# A nanobody against PqqD, substitution by substitution

The target is coenzyme PQQ synthesis protein D (PqqD) from Amycolatopsis: MKLAKNVVFCETEYGAVLLDEASGLYWTLNPTGALAMGVLLDGKDKGDAVEAVVELYPASRDIVSTDVSNLLDQLHEAGLVEEK

The starting binder is a nanobody (VHH): EVQLQASGGGFVQPGGSLRLSCAASGSTISDYSVGWFRQAPGKEREFVSAIFSGGGGLSYYADSVKGRFTISRDNSKNTVYLQMNSLRAEDTATYYCAPLYLYGSGSYYRYWGQGTQVTVSS

Predicted complex (target, then binder):
Amino acid sequence: MKLAKNVVFCETEYGAVLLDEASGLYWTLNPTGALAMGVLLDGKDKGDAVEAVVELYPASRDIVSTDVSNLLDQLHEAGLVEEK
Amino acid sequence: EVQLQASGGGFVQPGGSLRLSCAASGSTISDYSVGWFRQAPGKEREFVSAIFSGGGGLSYYADSVKGRFTISRDNSKNTVYLQMNSLRAEDTATYYCAPLYLYGSGSYYRYWGQGTQVTVSS
Repeated sequence: MKLAKNVVFCETEYGAVLLDEASGLYWTLNPTGALAMGVLLDGKDKGDAVEAVVELYPASRDIVSTDVSNLLDQLHEAGLVEEK
Repeated sequence: EVQLQASGGGFVQPGGSLRLSCAASGSTISDYSVGWFRQAPGKEREFVSAIFSGGGGLSYYADSVKGRFTISRDNSKNTVYLQMNSLRAEDTATYYCAPLYLYGSGSYYRYWGQGTQVTVSS
């Protein structure tokens, strides 16, 4: 998975921002979303992203897996990410 | 609809500094995330820096300016600033500020204005 053209990923102490520099629209991510996104942008798969989140945050694996899938669907629908 | 106007450009030698201002008319700039953009003649407009509303006041910089430029917000003056240090010839451009919008907010209009010219030359 990679960022769409003109989209930048800005990590923060509170999560992250995905900014589309062309449209000036941005999307905010909470800390778990930012962690998952960082893993996926590093070329790893959804399973790796889920493992990274459950290692650091008290949440069930099933809930995290669903949340990561929903995040990916929303980002694809918004045109912020592309498949490799 | 918010209109932002950039000012403070000028001529400067390489290695010099300038501070640009971004002011809102008829609106409260603290309600908006603000981006700085620049465009040199014959080139596409490029993103320079952003300061996001809310949260911890997140700032972001394009790689080409990171470490040299600092974006800041002064809500008491209703102004966003771009402090540009260690200026180089490739920083020569017309600089614009414009609002950034959160996805789904419904307000996506952007007014570029005339911008402010920054010229870096010996």

Numbering runs sequentially along each chain and follows no antibody scheme. All structures and binding effects here are computed rather than measured.

The site lies mostly on the target's β-strands, which present Val8, Cys10, Thr12, Val17, Leu19 and the stretch from Gly24 to Trp27, with loops and the helical Ala78 nearby. The binder's CDR3 runs along that stretch, CDR1 meets target Tyr26, and CDR2 and the framework cover the neighbouring strands. Each mutant is built from and compared with the reference, the best design so far.

## L100S, Y101F and R110K

The model suggests that these CDR3 substitutions lower affinity. In the reference, binder Leu100 packs against target Leu19, Gly24 and Tyr26, Tyr101 pairs its backbone with target Gly24 and Tyr26, and Arg110 grazes the loop around target Ser23. Serine offers less nonpolar surface than leucine, a plausible cost, but the mutant's pose is uncertain and the three effects cannot be separated.

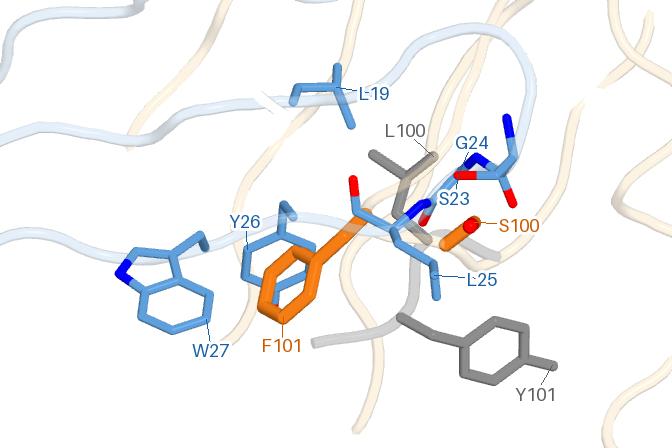
L100S and Y101F overlaid on the reference pose near target Leu19, Gly24 and Tyr26, with old side chains gray, new ones orange and target residues blue. The close-ups each come from a single predicted structure, whose polar contacts are dashed; the text counts only contacts that most of the models share.

## G56F and R110W

With G56F and R110W in place, predicted binding falls. Binder Gly56, in CDR2, only brushes target Tyr14, and Arg110 is similarly peripheral. Large aromatic rings may be hard to accommodate at these edges, although the model gives no dependable pose to check this against.

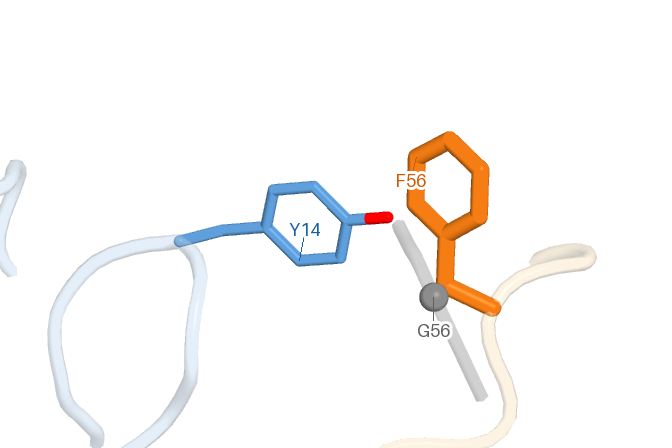
G56F overlaid on the reference pose beside target Tyr14.

## F52M and R110L

This pair is expected to lower affinity. Binder Phe52, in CDR2, rests on target Val17 and Tyr26. Methionine remains hydrophobic but trades a flat ring for a flexible chain, while leucine removes the charge at 110. Either could contribute, and the new contacts are unresolved.

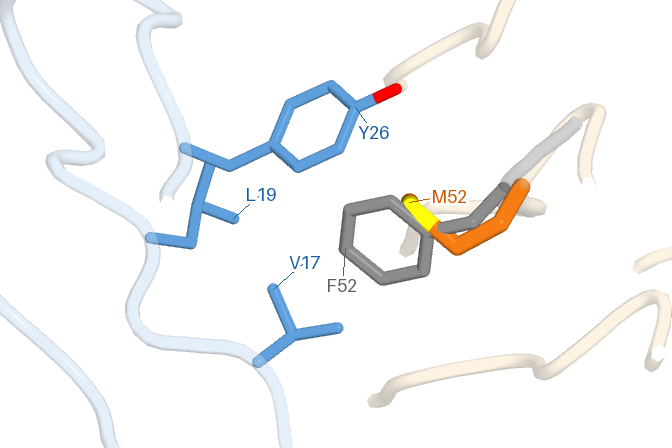
F52M overlaid on the reference pose near target Val17, Leu19 and Tyr26.

## L58W

In the model, L58W makes the binder no more or less sticky toward the target. Tryptophan at this CDR2 position packs against target Thr12 and Val17, just as leucine does. The extra bulk seems to fit without finding new partners, and Leu58 stays.

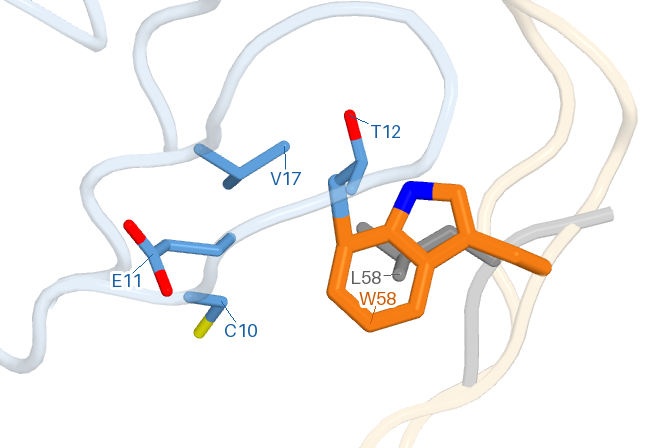
L58W with target Cys10, Thr12 and Val17.

## Y103K

The Y103K mutant is predicted to bind about as well as the reference. Binder Tyr103, in CDR3, packs against target Trp27 and Ala78 and pairs its backbone with target Tyr26. Lysine could preserve that pairing and offer some aliphatic surface, but its placement is uncertain, so the tolerance remains unexplained. Tyrosine is retained.

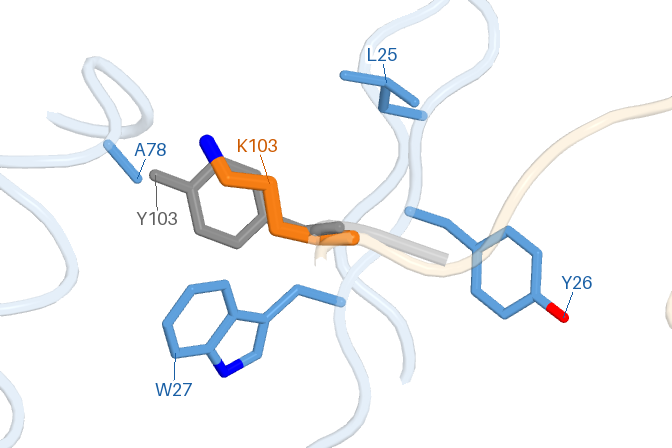
Y103K with target Tyr26, Trp27 and Ala78.

## L100W

Against the reference, L100W is computed to be weaker. Binder Leu100 sits against target Leu19, Gly24 and Tyr26, and no reliable pose emerges for tryptophan. Since both side chains are hydrophobic, size or shape is the likelier problem.

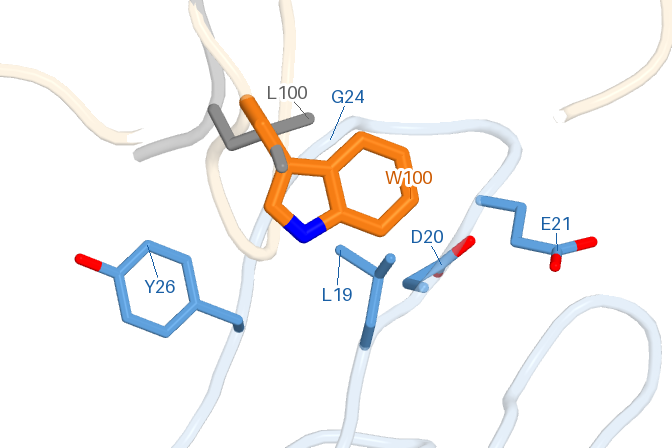
L100W overlaid on the reference pose near target Leu19, Gly24 and Tyr26.

## L100N, Y101L and Y103R

The model suggests that this trio leaves affinity lower than before. It puts a polar amide at binder Leu100's packing site and removes the rings from both tyrosines that pair with the target's strand. The resulting pose is doubtful, and no single substitution can be blamed.

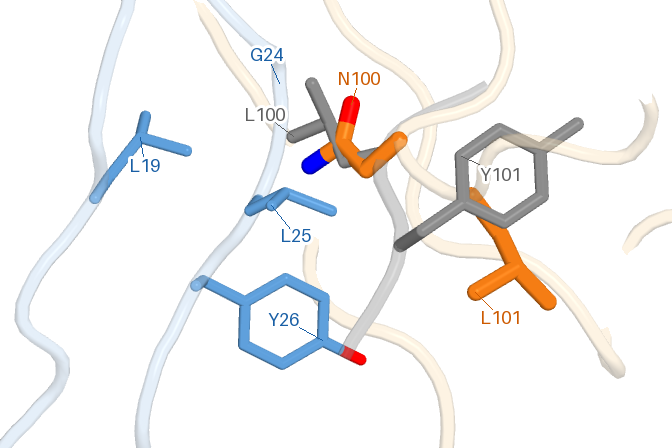
L100N and Y101L overlaid on the reference pose near target Leu19, Gly24 and Tyr26.

## L100F and Y101F

With both phenylalanines in place, modelled binding drops. Y101F removes only a hydroxyl, whereas L100F sets a rigid ring where leucine meets target Leu19 and Tyr26. Poor fit at binder position 100 would agree with L100W, but Y101F is not isolated and the mutant cannot be placed with confidence.

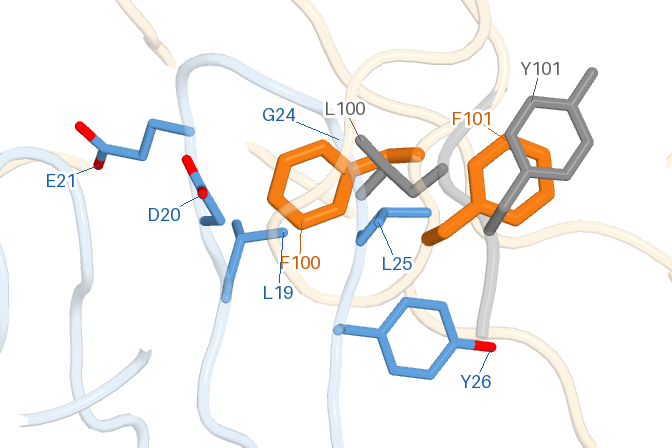
L100F and Y101F overlaid on the reference pose near target Leu19, Gly24 and Tyr26.

## G56S

G56S is expected to leave affinity intact. Binder Gly56 skims target Tyr14, and serine skims both Glu13 and Tyr14. A small polar group apparently fits at this rim while adding little. The starting design remains the reference.

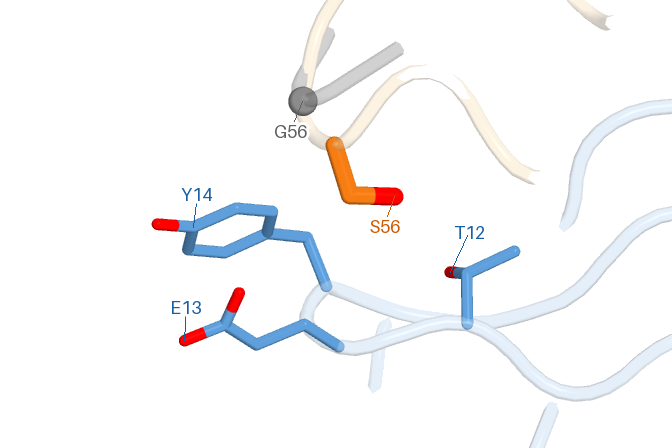
G56S beside target Thr12, Glu13 and Tyr14.

## L102V and Y108Q

Together, these CDR3 substitutions make the binder stickier in the model. Binder Val102 packs against target Tyr26 as leucine did, while Gln108 gives up tyrosine's contact with target Leu25 and finds no lasting replacement. The contacts do not explain the gain. Valine's β-branched side chain favors extended backbones and might steady the pairing on either side of it, but this mutant cannot apportion credit. Both substitutions enter the reference.

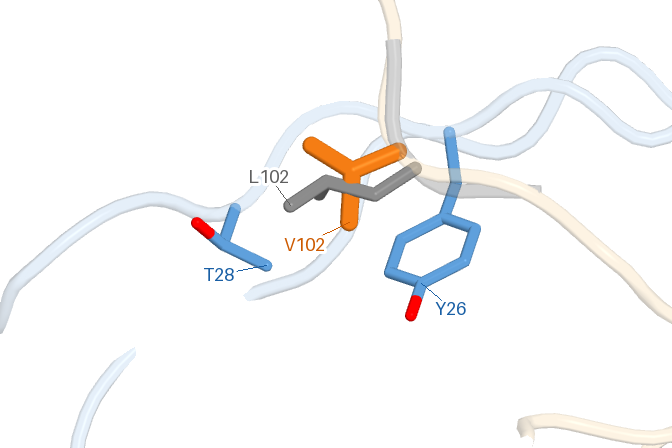
L102V with target Tyr26 and Thr28.

## S33M and R110T

This mutant is predicted to bind far worse. In the reference, binder Ser33 in CDR1 packs against and hydrogen-bonds to target Tyr26, and Arg110 now hydrogen-bonds to the backbone of target Ser23. Methionine may crowd the tyrosine, and threonine is probably too short to replace arginine's bond. Without a trustworthy pose, both ideas remain inferences.

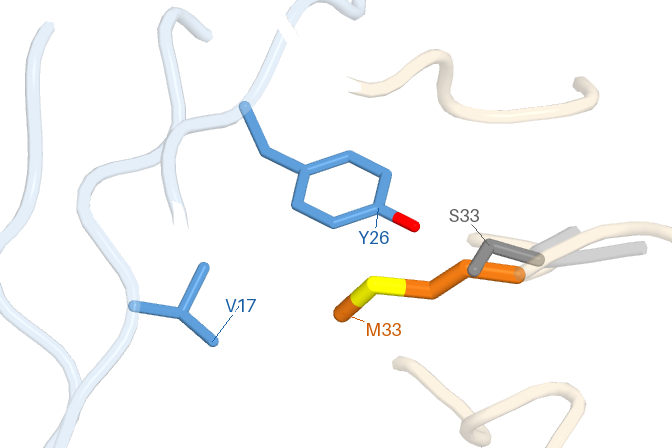
S33M with target Val17 and Tyr26.

## Y101L

Compared with the reference, Y101L is computed to be weaker. Binder Tyr101 bonds to target Gly24 and Tyr26 through backbone atoms, which leucine also has, so those contacts alone do not explain the loss. The mutant's pose is unsettled; perhaps the aromatic ring helps hold CDR3 in shape.

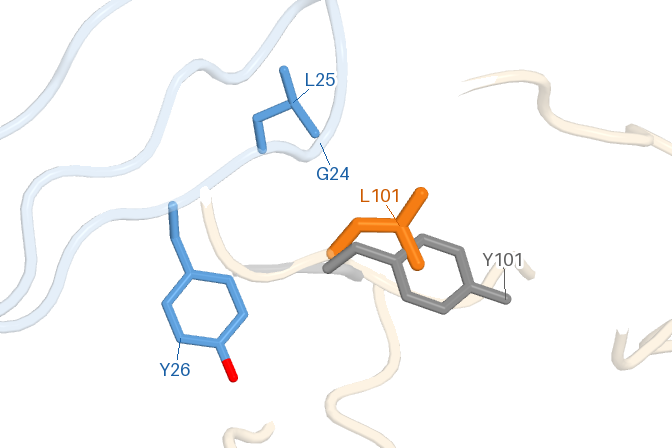
Y101L with target Gly24, Leu25 and Tyr26.

## Y101L and R110W

The model suggests that this pair leaves affinity much lower than before. The loss exceeds that of Y101L alone, implicating R110W in this background. Tryptophan may be unable to reproduce binder Arg110's hydrogen bond to the target Ser23 backbone, though the new arrangement is not established.

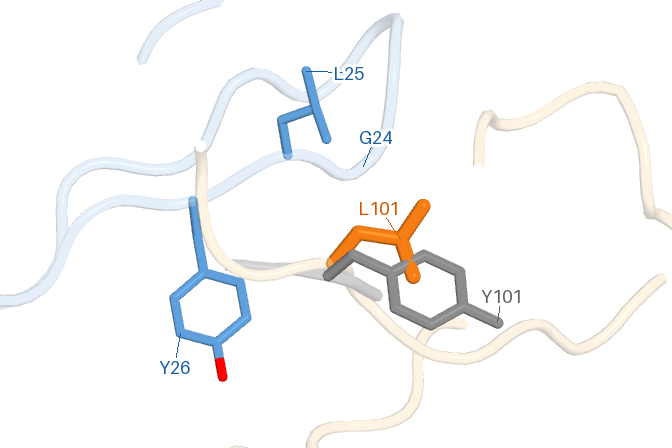
Y101L, from the double mutant, with target Gly24, Leu25 and Tyr26.

## F52L

With F52L in place, predicted binding falls sharply. Binder Phe52 spans target Val17, Leu19 and Tyr26 in this reference, while leucine yields no convincing pose. This single substitution suggests that the patch needs a broad, flat ring more than hydrophobicity alone, a reading that also fits the mutant containing F52M.

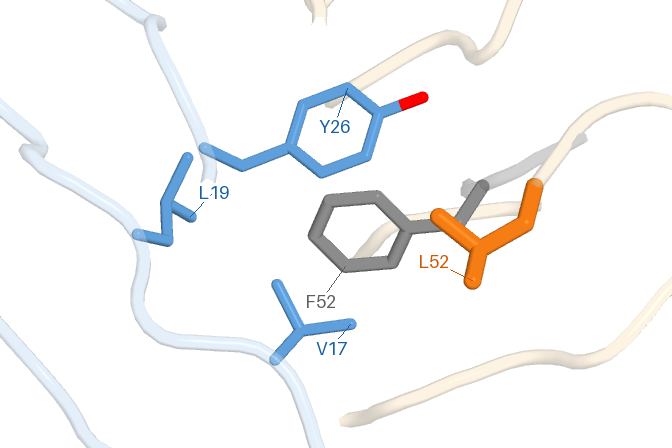
F52L with target Val17, Leu19 and Tyr26.

## S33Y and L100Y

These substitutions are expected to lower affinity greatly. Binder Ser33 and Leu100 both touch target Tyr26, with Leu100 also against target Gly24. Two added rings could overcrowd that spot, but the model does not settle where they go or which matters more.

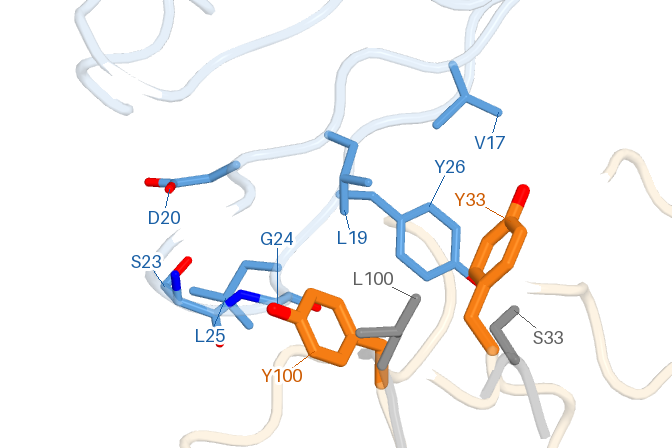
S33Y and L100Y overlaid on the reference pose near target Leu19, Gly24 and Tyr26.

## Q108Y

In the model, Q108Y renders the binder stickier toward the target. Binder Gln108 has no persistent partner, whereas the restored tyrosine packs against target Leu25, a nonpolar surface well suited to a ring. Binder Tyr103 also gains packing against target Tyr26.

This mutant becomes the reference. It differs from the start only by L102V, so the earlier predicted gain can now be credited to valine.

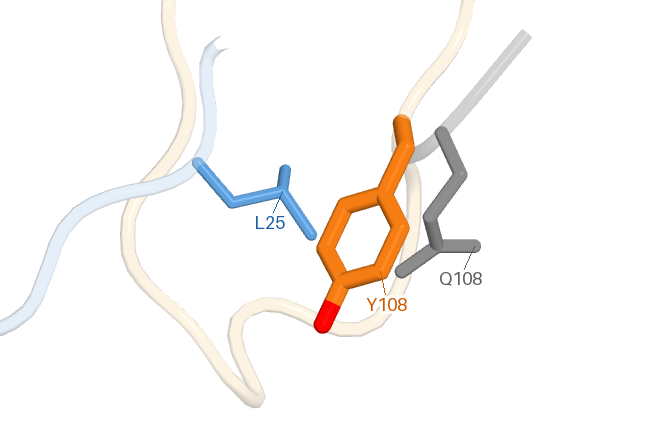
Q108Y beside target Leu25.

## L100T and Y103R

This mutant is predicted to bind much worse. Binder Tyr103 now lies against target Leu25, Tyr26, Trp27, Ala78 and Leu80, a largely nonpolar surface that may suit arginine poorly. Yet lysine was tolerated in the starting design, so charge is not a sufficient explanation. Threonine could also weaken the packing of binder position 100 on target Gly24 and Tyr26. The pose is too uncertain to decide.

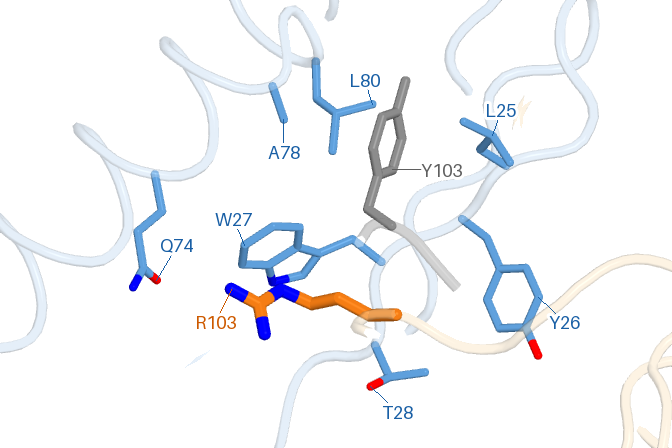
Y103R overlaid on the reference pose near target Leu25, Trp27, Ala78 and Leu80.

## S33A, S53L and L58N

Against the reference, this combination is computed to be stronger. Binder Ala33 still packs against target Tyr26 despite losing serine's hydrogen bond, so small size may matter more there than the hydroxyl. In CDR2, Leu53 only grazes target Tyr26, as serine did. Asn58 keeps leucine's contact with target Thr12 and adds a hydrogen bond to the backbone of target Glu13, while binder Phe52 gains packing against target Cys10.

The new hydrogen bond is an attractive explanation, but none of the substitutions is tested alone. All three pass into the reference.

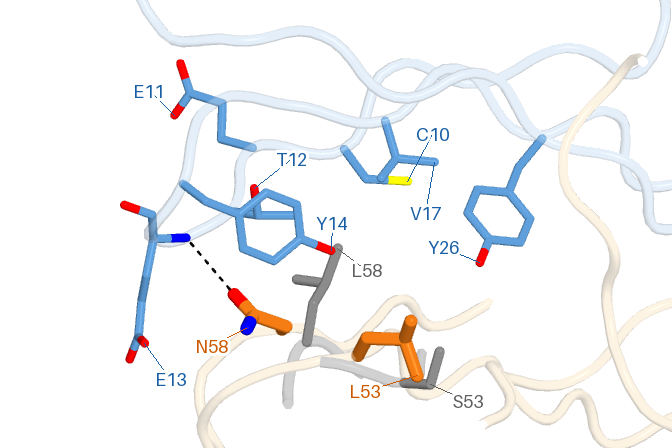
S53L and L58N with target Thr12, Glu13, Val17 and Tyr26.

## Y103P

The model suggests that Y103P leaves affinity far lower than before. Binder Tyr103 hydrogen-bonds to target Asp20, pairs its backbone with target Tyr26 and packs across Leu25, Tyr26, Trp27, Ala78 and Leu80. Proline keeps only the Trp27 contact. It lacks a backbone NH and restricts the chain's geometry, which could explain why it fails where lysine, in an earlier background, was tolerated.

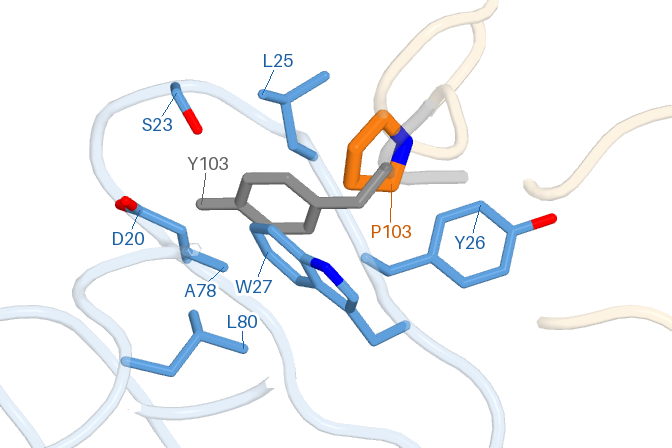
Y103P with target Asp20, Tyr26, Trp27, Ala78 and Leu80.

## The resulting design

The best design overall carries S33A, S53L, L58N and L102V: EVQLQASGGGFVQPGGSLRLSCAASGSTISDYAVGWFRQAPGKEREFVSAIFLGGGGNSYYADSVKGRFTISRDNSKNTVYLQMNSLRAEDTATYYCAPLYVYGSGSYYRYWGQGTQVTVSS

It is predicted to bind far better than the start, and the model is moderately confident of its interface.

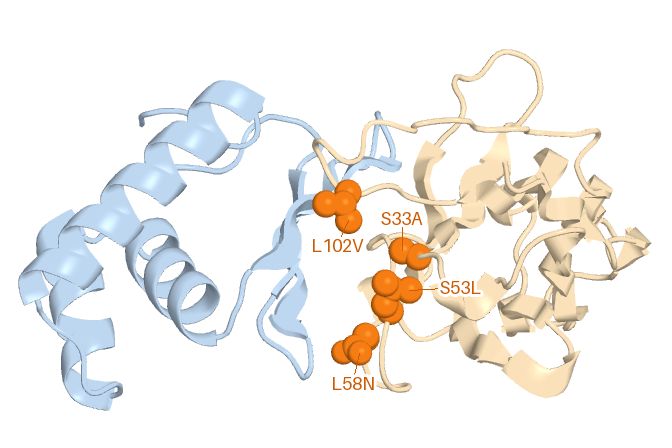
The final complex, with the target pale blue, the binder pale orange and side chains that differ from the start as orange spheres.

## What this target wants from a binder

The predictions favor a CDR3 that pairs with the target's strand, using the backbones of binder residues 101 and 103 to meet target Gly24 and Tyr26. Around target Tyr26, they favor closely fitted binder side chains: a small residue at 33, phenylalanine at 52, leucine at 100 and valine at 102. Tyrosine is preferred over leucine at 101 and over glutamine at 108, where it covers target Leu25. Tyr103 packs widely, although lysine scored comparably in the starting background.

At the edges, the favored design uses Asn58 and Arg110 to hydrogen-bond to the target's backbone, though neither is tested in isolation. Framework Phe47 and Tyr60 cover the area around target Leu19 and Glu21 and are never varied. The benefit of Leu53 is unknown.

The predictions argue most directly against proline at binder position 103, leucine at 52 or 101, and tryptophan at 100. Bulky residues at 33 and other replacements of Leu100 or Arg110 also look unfavorable, on the weaker evidence of combined substitutions. Extra bulk alone brings no predicted gain at 58, and across this site fit appears to count for more than size.